The target is a Mor transcription activator family protein from Sphingobacteriaceae, possibly a single domain of it.

Target sequence: MPVSKIKSNIEIINELKSTGALKSLVQCGLFPAKVVYHREIYFYVDAKVEAGEKKSHAVREAAIQFNIDERNIYRILKSFSSKFLYIYE

The starting binder is a 70-residue minibinder: MSRKARELNRIFFRNLRKAGLSKEKASEKASLVISFAENRIPKMSDKQVRKAKRGLKIVARQIARKVLSQ

In silico complex, binder last:
Amino acid sequence: MPVSKIKSNIEIINELKSTGALKSLVQCGLFPAKVVYHREIYFYVDAKVEAGEKKSHAVREAAIQFNIDERNIYRILKSFSSKFLYIYE
Amino acid sequence: MSRKARELNRIFFRNLRKAGLSKEKASEKASLVISFAENRIPKMSDKQVRKAKRGLKIVARQIARKVLSQ
């Protein structure tokens, strides 16, 4: 039975960043510039949740750290999930 | 997928292949990048599409260099 590999959208964006392609994609207009800022927010929340924090607490901390509403943080987290395709191998 | 998106996908795929990726890897990377941008591409002017084509040639080399170094 093949293993279902689901790459998170943040993993895909991180790969693109490591190659320099993320910057190039933003510069040529294919990727929105806000994706870079939103990546930082997603990573901040995800890292805290992976370390054992409750998601609601991590979101509240991110709202303080990035000086934006918690509602906007939840929208960023959902947007990454709802707008990117997962590749199964 | 829109007409512009199919065109950008084809060009990106070709450049990934020219840079040395297998058909399978080139298809995977092209699909991933173009699908991520799919909602923006139909709204692009012809000038913006030409800029994206130039950018995708650079991106293809960046991705292939990393993939092939593994």
């Amino acid at each position: 039975m093949p293993v279902s590999k689901i790459k998170s959208n943040i993993e895909i964006i991180n790969e693109l960043k490591s190659t320099g392609a993320l910057k190039s994609l933003v510069q040529c207009g294919l990727f929105p510039a806000k994706v870079v800022y939103h990546r930082e927010i997603y990573f901040y929340v995800d890292a805290k949740v992976e370390a054992g924090e409750k998601k609601s607490h991590a979101v509240r901390e991110a709202a303080i750290q990035f000086n934006i509403d918690e509602r906007n943080i939840y929208r960023i987290l959902k947007s990454f999930s709802s707008k990117f395709l997962y590749i199964y191998e | 997928m829109s007409r512009k998106a199919r065109e950008l996908n084809r060009i990106f795929f070709r450049n990934l292949r020219k840079a040395g990726l297998s058909k399978e890897k080139a298809s995977e990377k092209a699909s991933l990048v173009i699908s991520f941008a799919e909602n923006r591409i139909p709204k692009m002017s012809d000038k913006q599409v030409r800029k994206a084509k130039r950018g995708l040639k650079i991106v293809a080399r960046q991705i292939a260099r990393k993939v092939l170094s593994q």

The site it occupies is a largely hydrophobic surface of helices and loops, formed by target Ile12, Ile13, Leu25, Leu30, Phe31 and Pro32. Target Ser24 and the backbone of Gly20, Gln27 and Gly29 offer hydrogen bonds. The binder meets this surface with helices 2, 3 and 4 and their connecting loops.

All structures and binding outcomes here are computed from predicted complexes, not measured. Each design adds substitutions to the working design, the best binder so far, and is compared with it.

## Design 1

F36Y, Q48N and K51R leave computed binding about level, so the starting binder remains the working design. In helix 2, Tyr36 keeps the phenylalanine's contacts with target Ile13 and Phe31 and adds Asn9 and Ile12. In helix 4, Arg51 shifts a backbone hydrogen bond from target Gln27 to Cys28, while position 48 stays peripheral. These conservative swaps appear to preserve the existing chemistry.

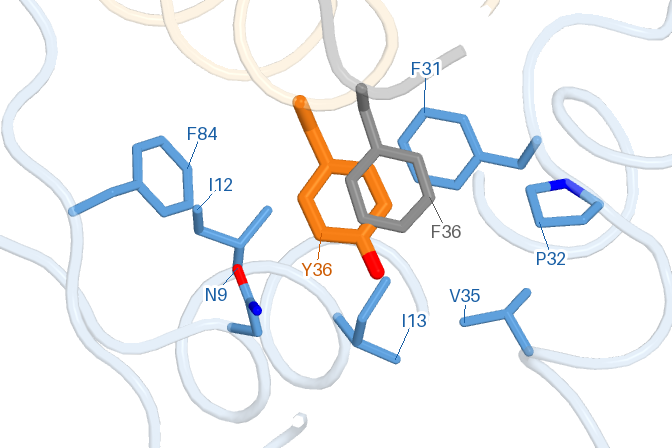
F36Y near target Asn9, Ile12, Ile13 and Phe31, with the old side chain gray, the new one orange and target residues blue. These views use one predicted model apiece and draw its polar contacts as dashes; the discussion ignores those that don't recur across predictions.

## Design 2

G55W and V59F are predicted to weaken binding greatly. In helix 4, Val59 originally rests against target Ala21, Ser24 and Leu25, and Gly55 grazes Cys28. The new complex cannot be modelled reliably, so its contacts are unknown. Two aromatic rings may be too bulky for this closely fitted helix face.

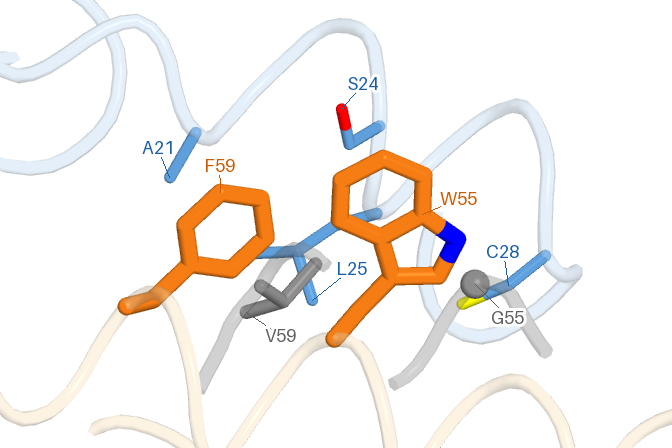
G55W and V59F with target Ala21, Ser24, Leu25 and Cys28.

## Design 3

With R40I and Q48E, predicted binding is essentially unchanged, and neither is kept. Ile40 in helix 3 still touches target Pro32 but lacks the arginine's contact with Phe31 and hydrogen bond to the Gly29 backbone. Glu48 stays at the margin. The arginine's interactions seem dispensable here.

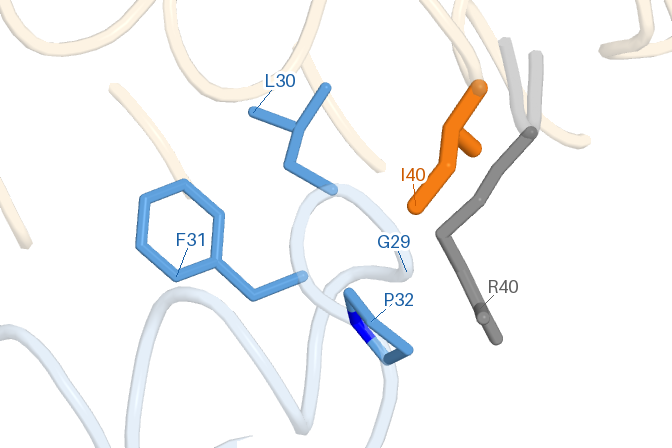
R40I beside target Gly29, Phe31 and Pro32.

## Design 4

The combination of E28S, K29R and Q62E underperforms in silico. Where Lys29 sits near the like-charged target Lys7, Arg29 forms a salt bridge with target Glu15 and touches Ile12. Ser28 makes little contact. Glu62 keeps the hydrogen bond to target Ser24 but loses the one to the Gly20 backbone. Glutamate lacks glutamine's amide donor, which may account for the drop.

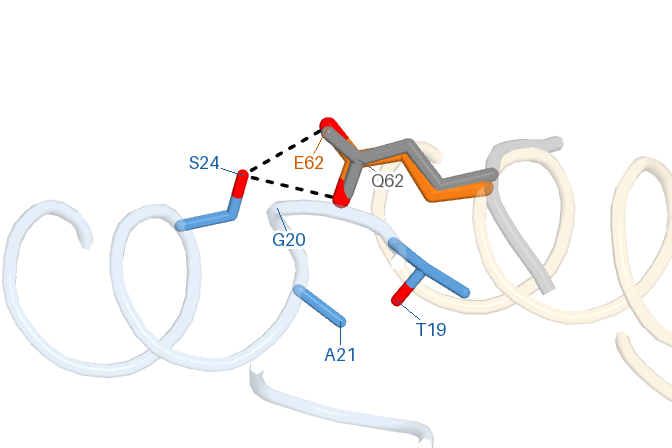
Q62E with target Gly20 and Ser24.

## Design 5

After K29H and A52Q, computed binding goes down sharply. His29 only brushes target Glu15 and Leu16. Gln52 retains the alanine's contact with target Leu30 and gains a hydrogen bond to the Cys28 backbone, but binder Lys51 loses its hold on target Gln27 and Cys28. The longer side chain at 52 may displace its neighbor, although either substitution could be responsible.

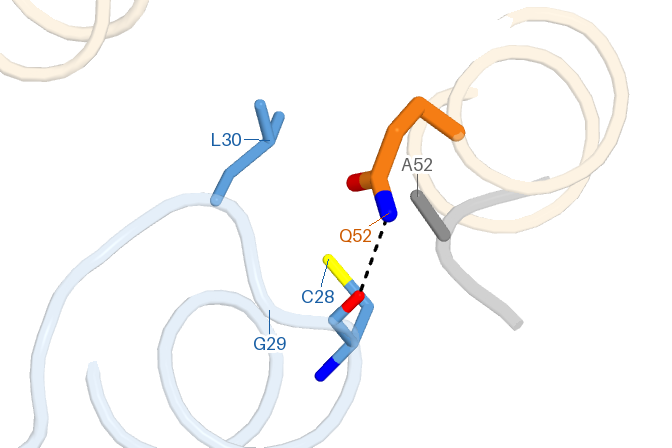
A52Q next to target Cys28, Gly29 and Leu30.

## Design 6

S31A and L32M are predicted to strengthen binding, and both enter the working design. In helix 2, Leu32 reaches only target Ile12, whereas Met32 also meets Glu15, Leu16 and Tyr86. Ala31 lies against target Tyr88, where serine has no lasting contact. The flexible methionine and small nonpolar alanine plausibly help by extending the interface onto the target's C-terminal strand.

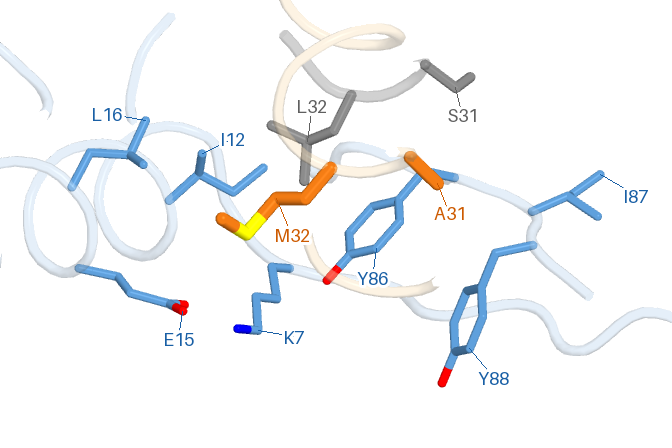
S31A and L32M among target Ile12, Glu15, Leu16, Tyr86 and Tyr88.

## Design 7

The design carrying M32Y, G55V and I63H is inferior by the score. Tyr32 keeps target Ile12 and finds Phe84, but gives up Glu15, Leu16 and Tyr86. Val55 adds bulk against target Ser24 and Cys28. His63 trades target Ala21 for Glu15, Leu16 and a hydrogen bond to Thr19. Despite these additions, a rigid ring at 32 may fit less well than methionine, or valine may crowd helix 4.

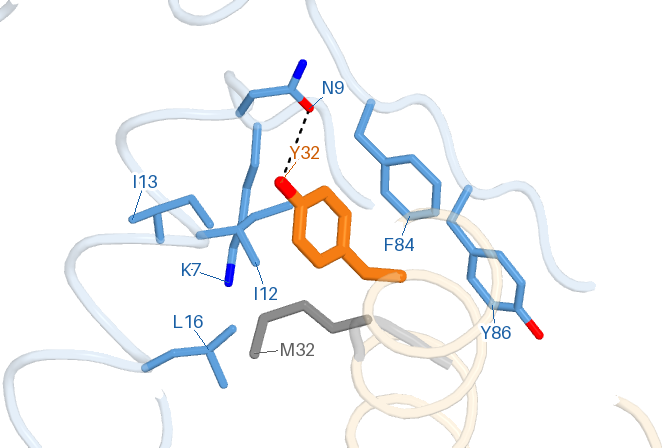
M32Y with target Ile12, Leu16, Phe84 and Tyr86.

## Design 8

R40Y, Q62S and I63L together lower computed binding. Tyr40 touches target Pro32 and Val35 in place of Phe31 and Pro32, and Leu63 keeps target Thr19 but loses Ala21. Ser62, probably too short, makes neither of the glutamine's hydrogen bonds to target Gly20 and Ser24. As in design 4, this suggests that Gln62 matters, without isolating it.

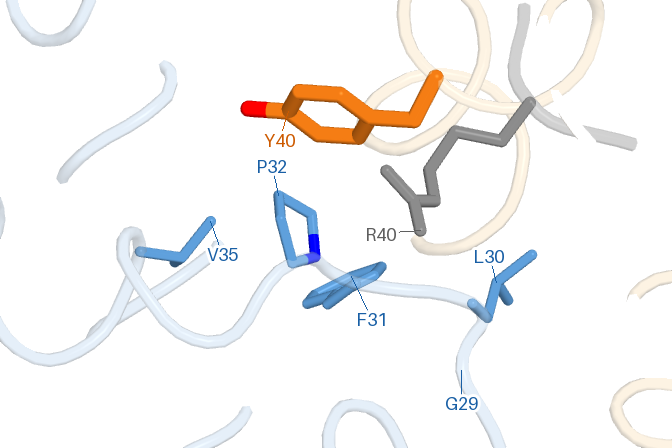
R40Y near target Phe31, Pro32 and Val35.

## Design 9

A31W with M32V underperforms the working design in silico. Trp31 contacts target Leu85 instead of Tyr88. Val32 touches target Ile12 and Leu85 but misses Glu15, Leu16 and Tyr86, and binder Ser27 loses its hydrogen bond to the target Glu89 backbone. A large residue at 31 and a short one at 32 seem to change how the strand sits against helix 2.

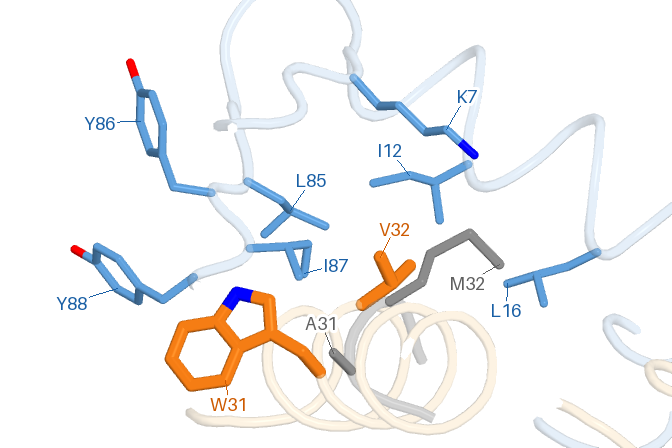
A31W and M32V with target Ile12, Leu85, Tyr86 and Tyr88.

## Design 10

S27Q, K29R and V59A are expected to weaken binding. Gln27 hydrogen bonds to target Tyr86 instead of the Glu89 backbone. Arg29 repeats the salt bridge to target Glu15 that lysine now makes. Ala59 retains target Leu25 but no longer reaches Ala21 or Ser24, so an underfilled contact is one likely cost.

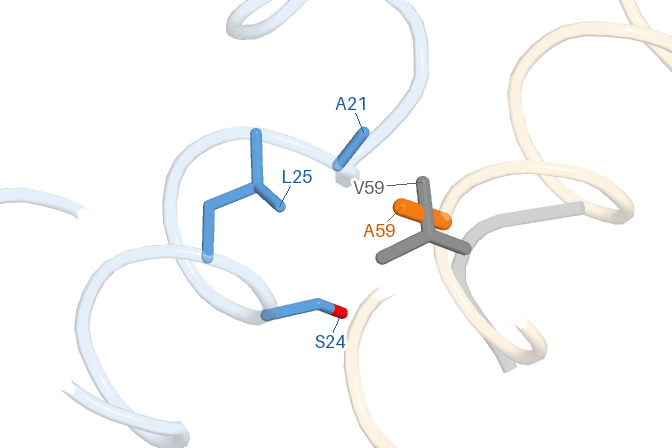
V59A facing target Ala21, Ser24 and Leu25.

## Design 11

With E28D and I63L, computed binding goes down. Glu28 in the working design forms a salt bridge with target Lys5 and leans on Tyr88. Aspartate, one carbon shorter, loses the bridge and scarcely reaches that ring. Leu63 keeps the isoleucine's contacts with target Thr19 and Ala21. The visible losses are along helix 2, though a contribution from leucine cannot be excluded.

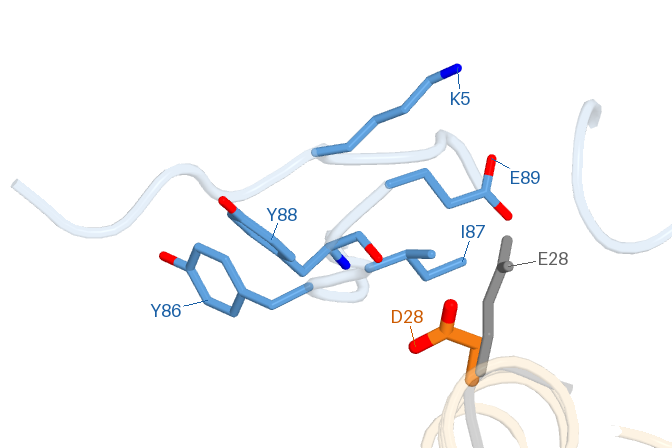
E28D near target Lys5, Tyr88 and Glu89.

## Design 12

The pair A37I and R40V outperforms in silico and is carried forward. Ile37, in the loop after helix 2, meets the same target Leu30 and Phe31 as alanine but offers more nonpolar surface. Val40 gives up the arginine's contacts with target Phe31 and Pro32. Fuller packing at 37 is a plausible cause, but several contacts elsewhere disappear, and the contacts alone do not explain the gain.

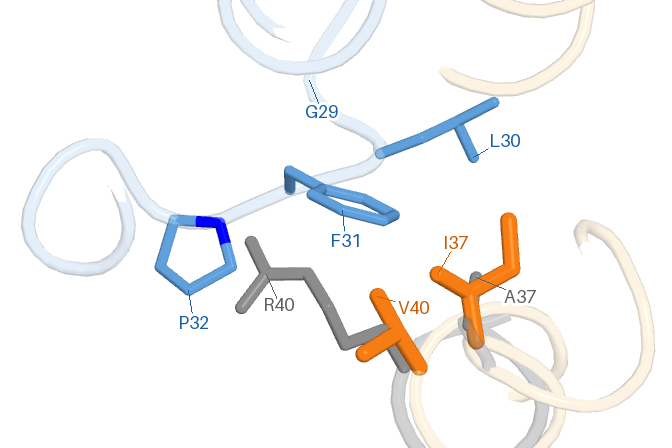
A37I and R40V by target Leu30, Phe31 and Pro32.

## Design 13

V40R, M44F and V67I give a design that is superior by the score and becomes the working design. The restored Arg40 touches target Phe31. Phe44 replaces methionine against target Leu30, where a broad ring may cover the leucine better, while position 67 stays off the interface. Binder Glu28 also gains a hydrogen bond to target Tyr86, so several changes could share the credit.

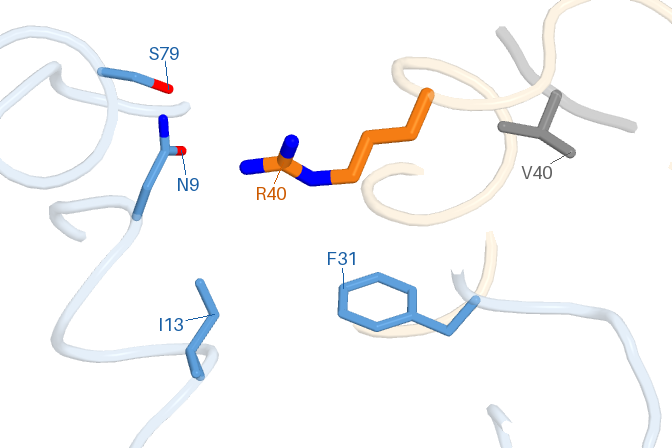
V40R near target Asn9, Ile13 and Phe31, with the old binder overlaid on the new pose.

## Design 14

M32L and R40E are predicted to weaken binding. Leu32 holds target Ile12 and Tyr86 but drops Glu15, and Glu40 loses the arginine's contact with target Phe31. Binder Glu28 also lets go of target Tyr86. The result is consistent with methionine's longer reach being useful, and an acid at 40 may suit the nonpolar target loop poorly.

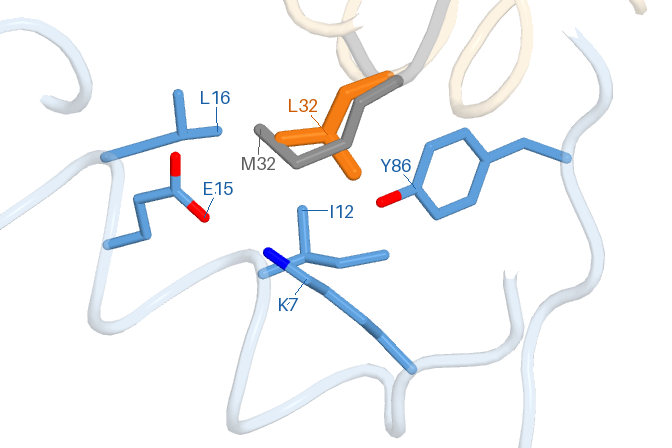
M32L with target Ile12, Glu15, Leu16 and Tyr86.

## Design 15

Combining A31V, R40E and F44I sends computed binding down. Val31 adds target Tyr86 to the alanine's contact with Tyr88. However, Glu40 leaves target Phe31 and only skims Asn9, and Ile44 loses the ring's contact with target Leu30. Uncovering this hydrophobic loop probably outweighs any gain on the strand.

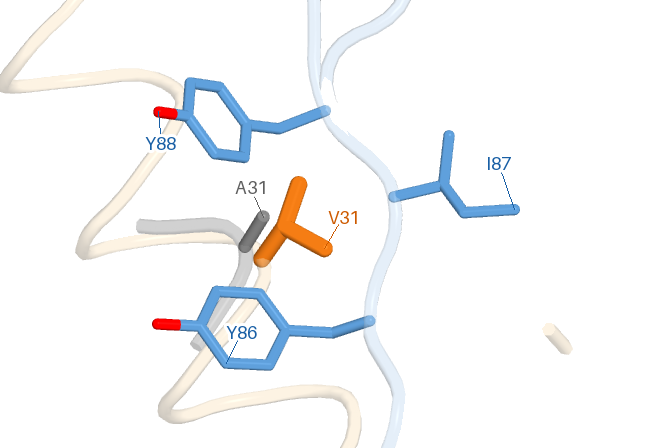
A31V beside target Tyr86, Ile87 and Tyr88.

## Design 16

The design with K51A and G55N is far inferior by the score. Ala51 loses the lysine's contact with target Cys28, and Asn55 now presses on that cysteine. Binder Phe36 and Asn39 also lose target Phe84, suggesting a wider shift. Every side chain tried in place of Gly55 accompanies a decline, which points to limited room, although none is tested alone.

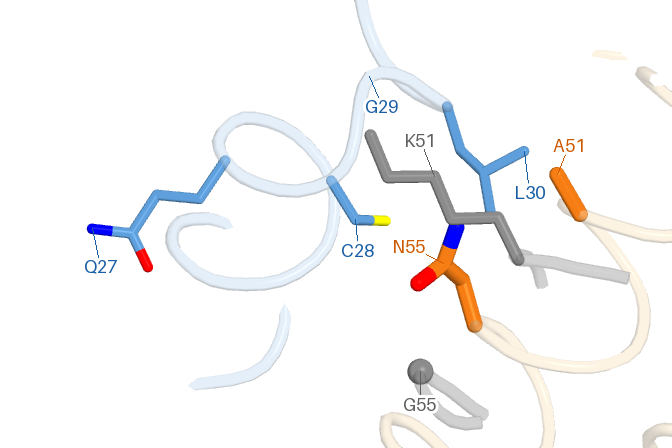
K51A and G55N around target Gln27 and Cys28.

## Design 17

With R3S, I37Y and R50E, computed binding goes up, and all three are kept. Tyr37 lies against target Phe31 and Pro32, whereas Ile37 at this stage touches only Leu30. Binder Arg40 regains its hydrogen bond to the target Gly29 backbone. Aromatic rings pair well with phenylalanine and proline, making tyrosine the likeliest contributor. Positions 3 and 50 make no stable target contact, though their reduced positive charge could also matter.

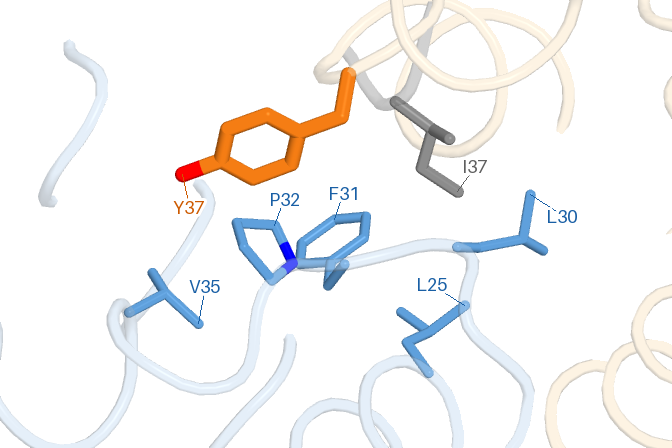
I37Y with target Leu30, Phe31 and Pro32.

## Design 18

E28D and R40K perform on a par with the working design in silico and are not adopted. Asp28 preserves the salt bridge to target Lys5 and the hydrogen bond to Tyr86, so the shorter acid's loss of contact in design 11 seems to depend on context. Lys40 only grazes target Gly29, Phe31 and Pro32, giving up the arginine's hydrogen bond at little apparent cost.

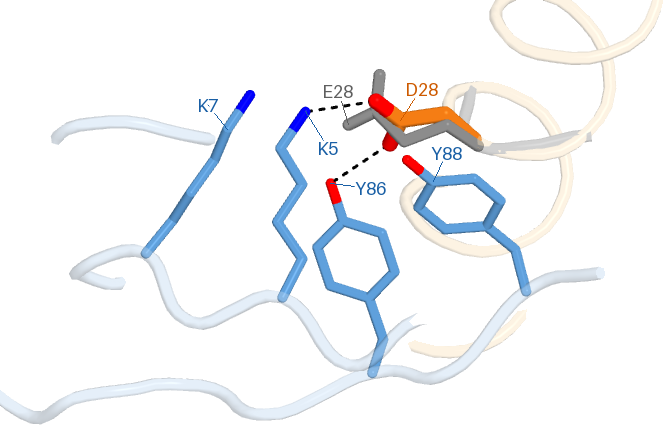
E28D among target Lys5, Tyr86 and Tyr88.

## The resulting binder

Design 17 is the best overall, with a confidently modelled interface and predicted binding far better than at the start. It carries R3S, S31A, L32M, A37Y, M44F, R50E and V67I.

Final sequence: MSSKARELNRIFFRNLRKAGLSKEKASEKAAMVISFYENRIPKFSDKQVEKAKRGLKIVARQIARKILSQ

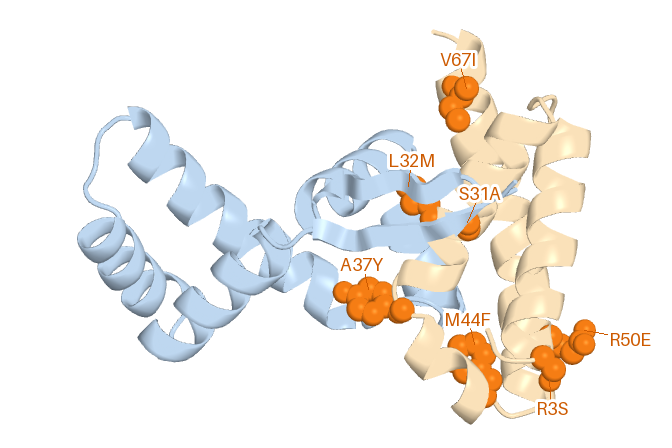
The whole final complex, with the target pale blue, the binder pale orange and side chains that differ from the start as orange spheres.

## What the predictions favor

Because substitutions come in groups, preferences at single positions are inferences. On binder helix 2, the predictions favor a small Ala31 against target Tyr88 and a flexible Met32 spanning target Ile12, Glu15, Leu16 and Tyr86. An acid at 28 pairs with target Lys5, Ser27 bonds to the target Glu89 backbone, and an aromatic residue at 36 covers target Ile13 and Phe31.

Over the target loop from Leu30 to Pro32, they favor aromatic side chains at binder positions 37 and 44. Position 40 is more tolerant: arginine, lysine, isoleucine and valine all appear in designs that hold level or improve, while glutamate and tyrosine appear only in designs that decline.

On helix 4, they favor the original close fit: Lys51 at target Gln27 and Cys28, small Ala52 and Gly55, a medium-sized Val59, Gln62 bonding to target Gly20 and Ser24, and Ile63 at target Thr19. The main thing to avoid is added bulk at binder positions 52, 55 or 59, which accompanies each of the largest predicted losses. Shortening Lys51 or Val59, removing the Gln62 amide, or replacing Met32 also goes with weaker predicted binding.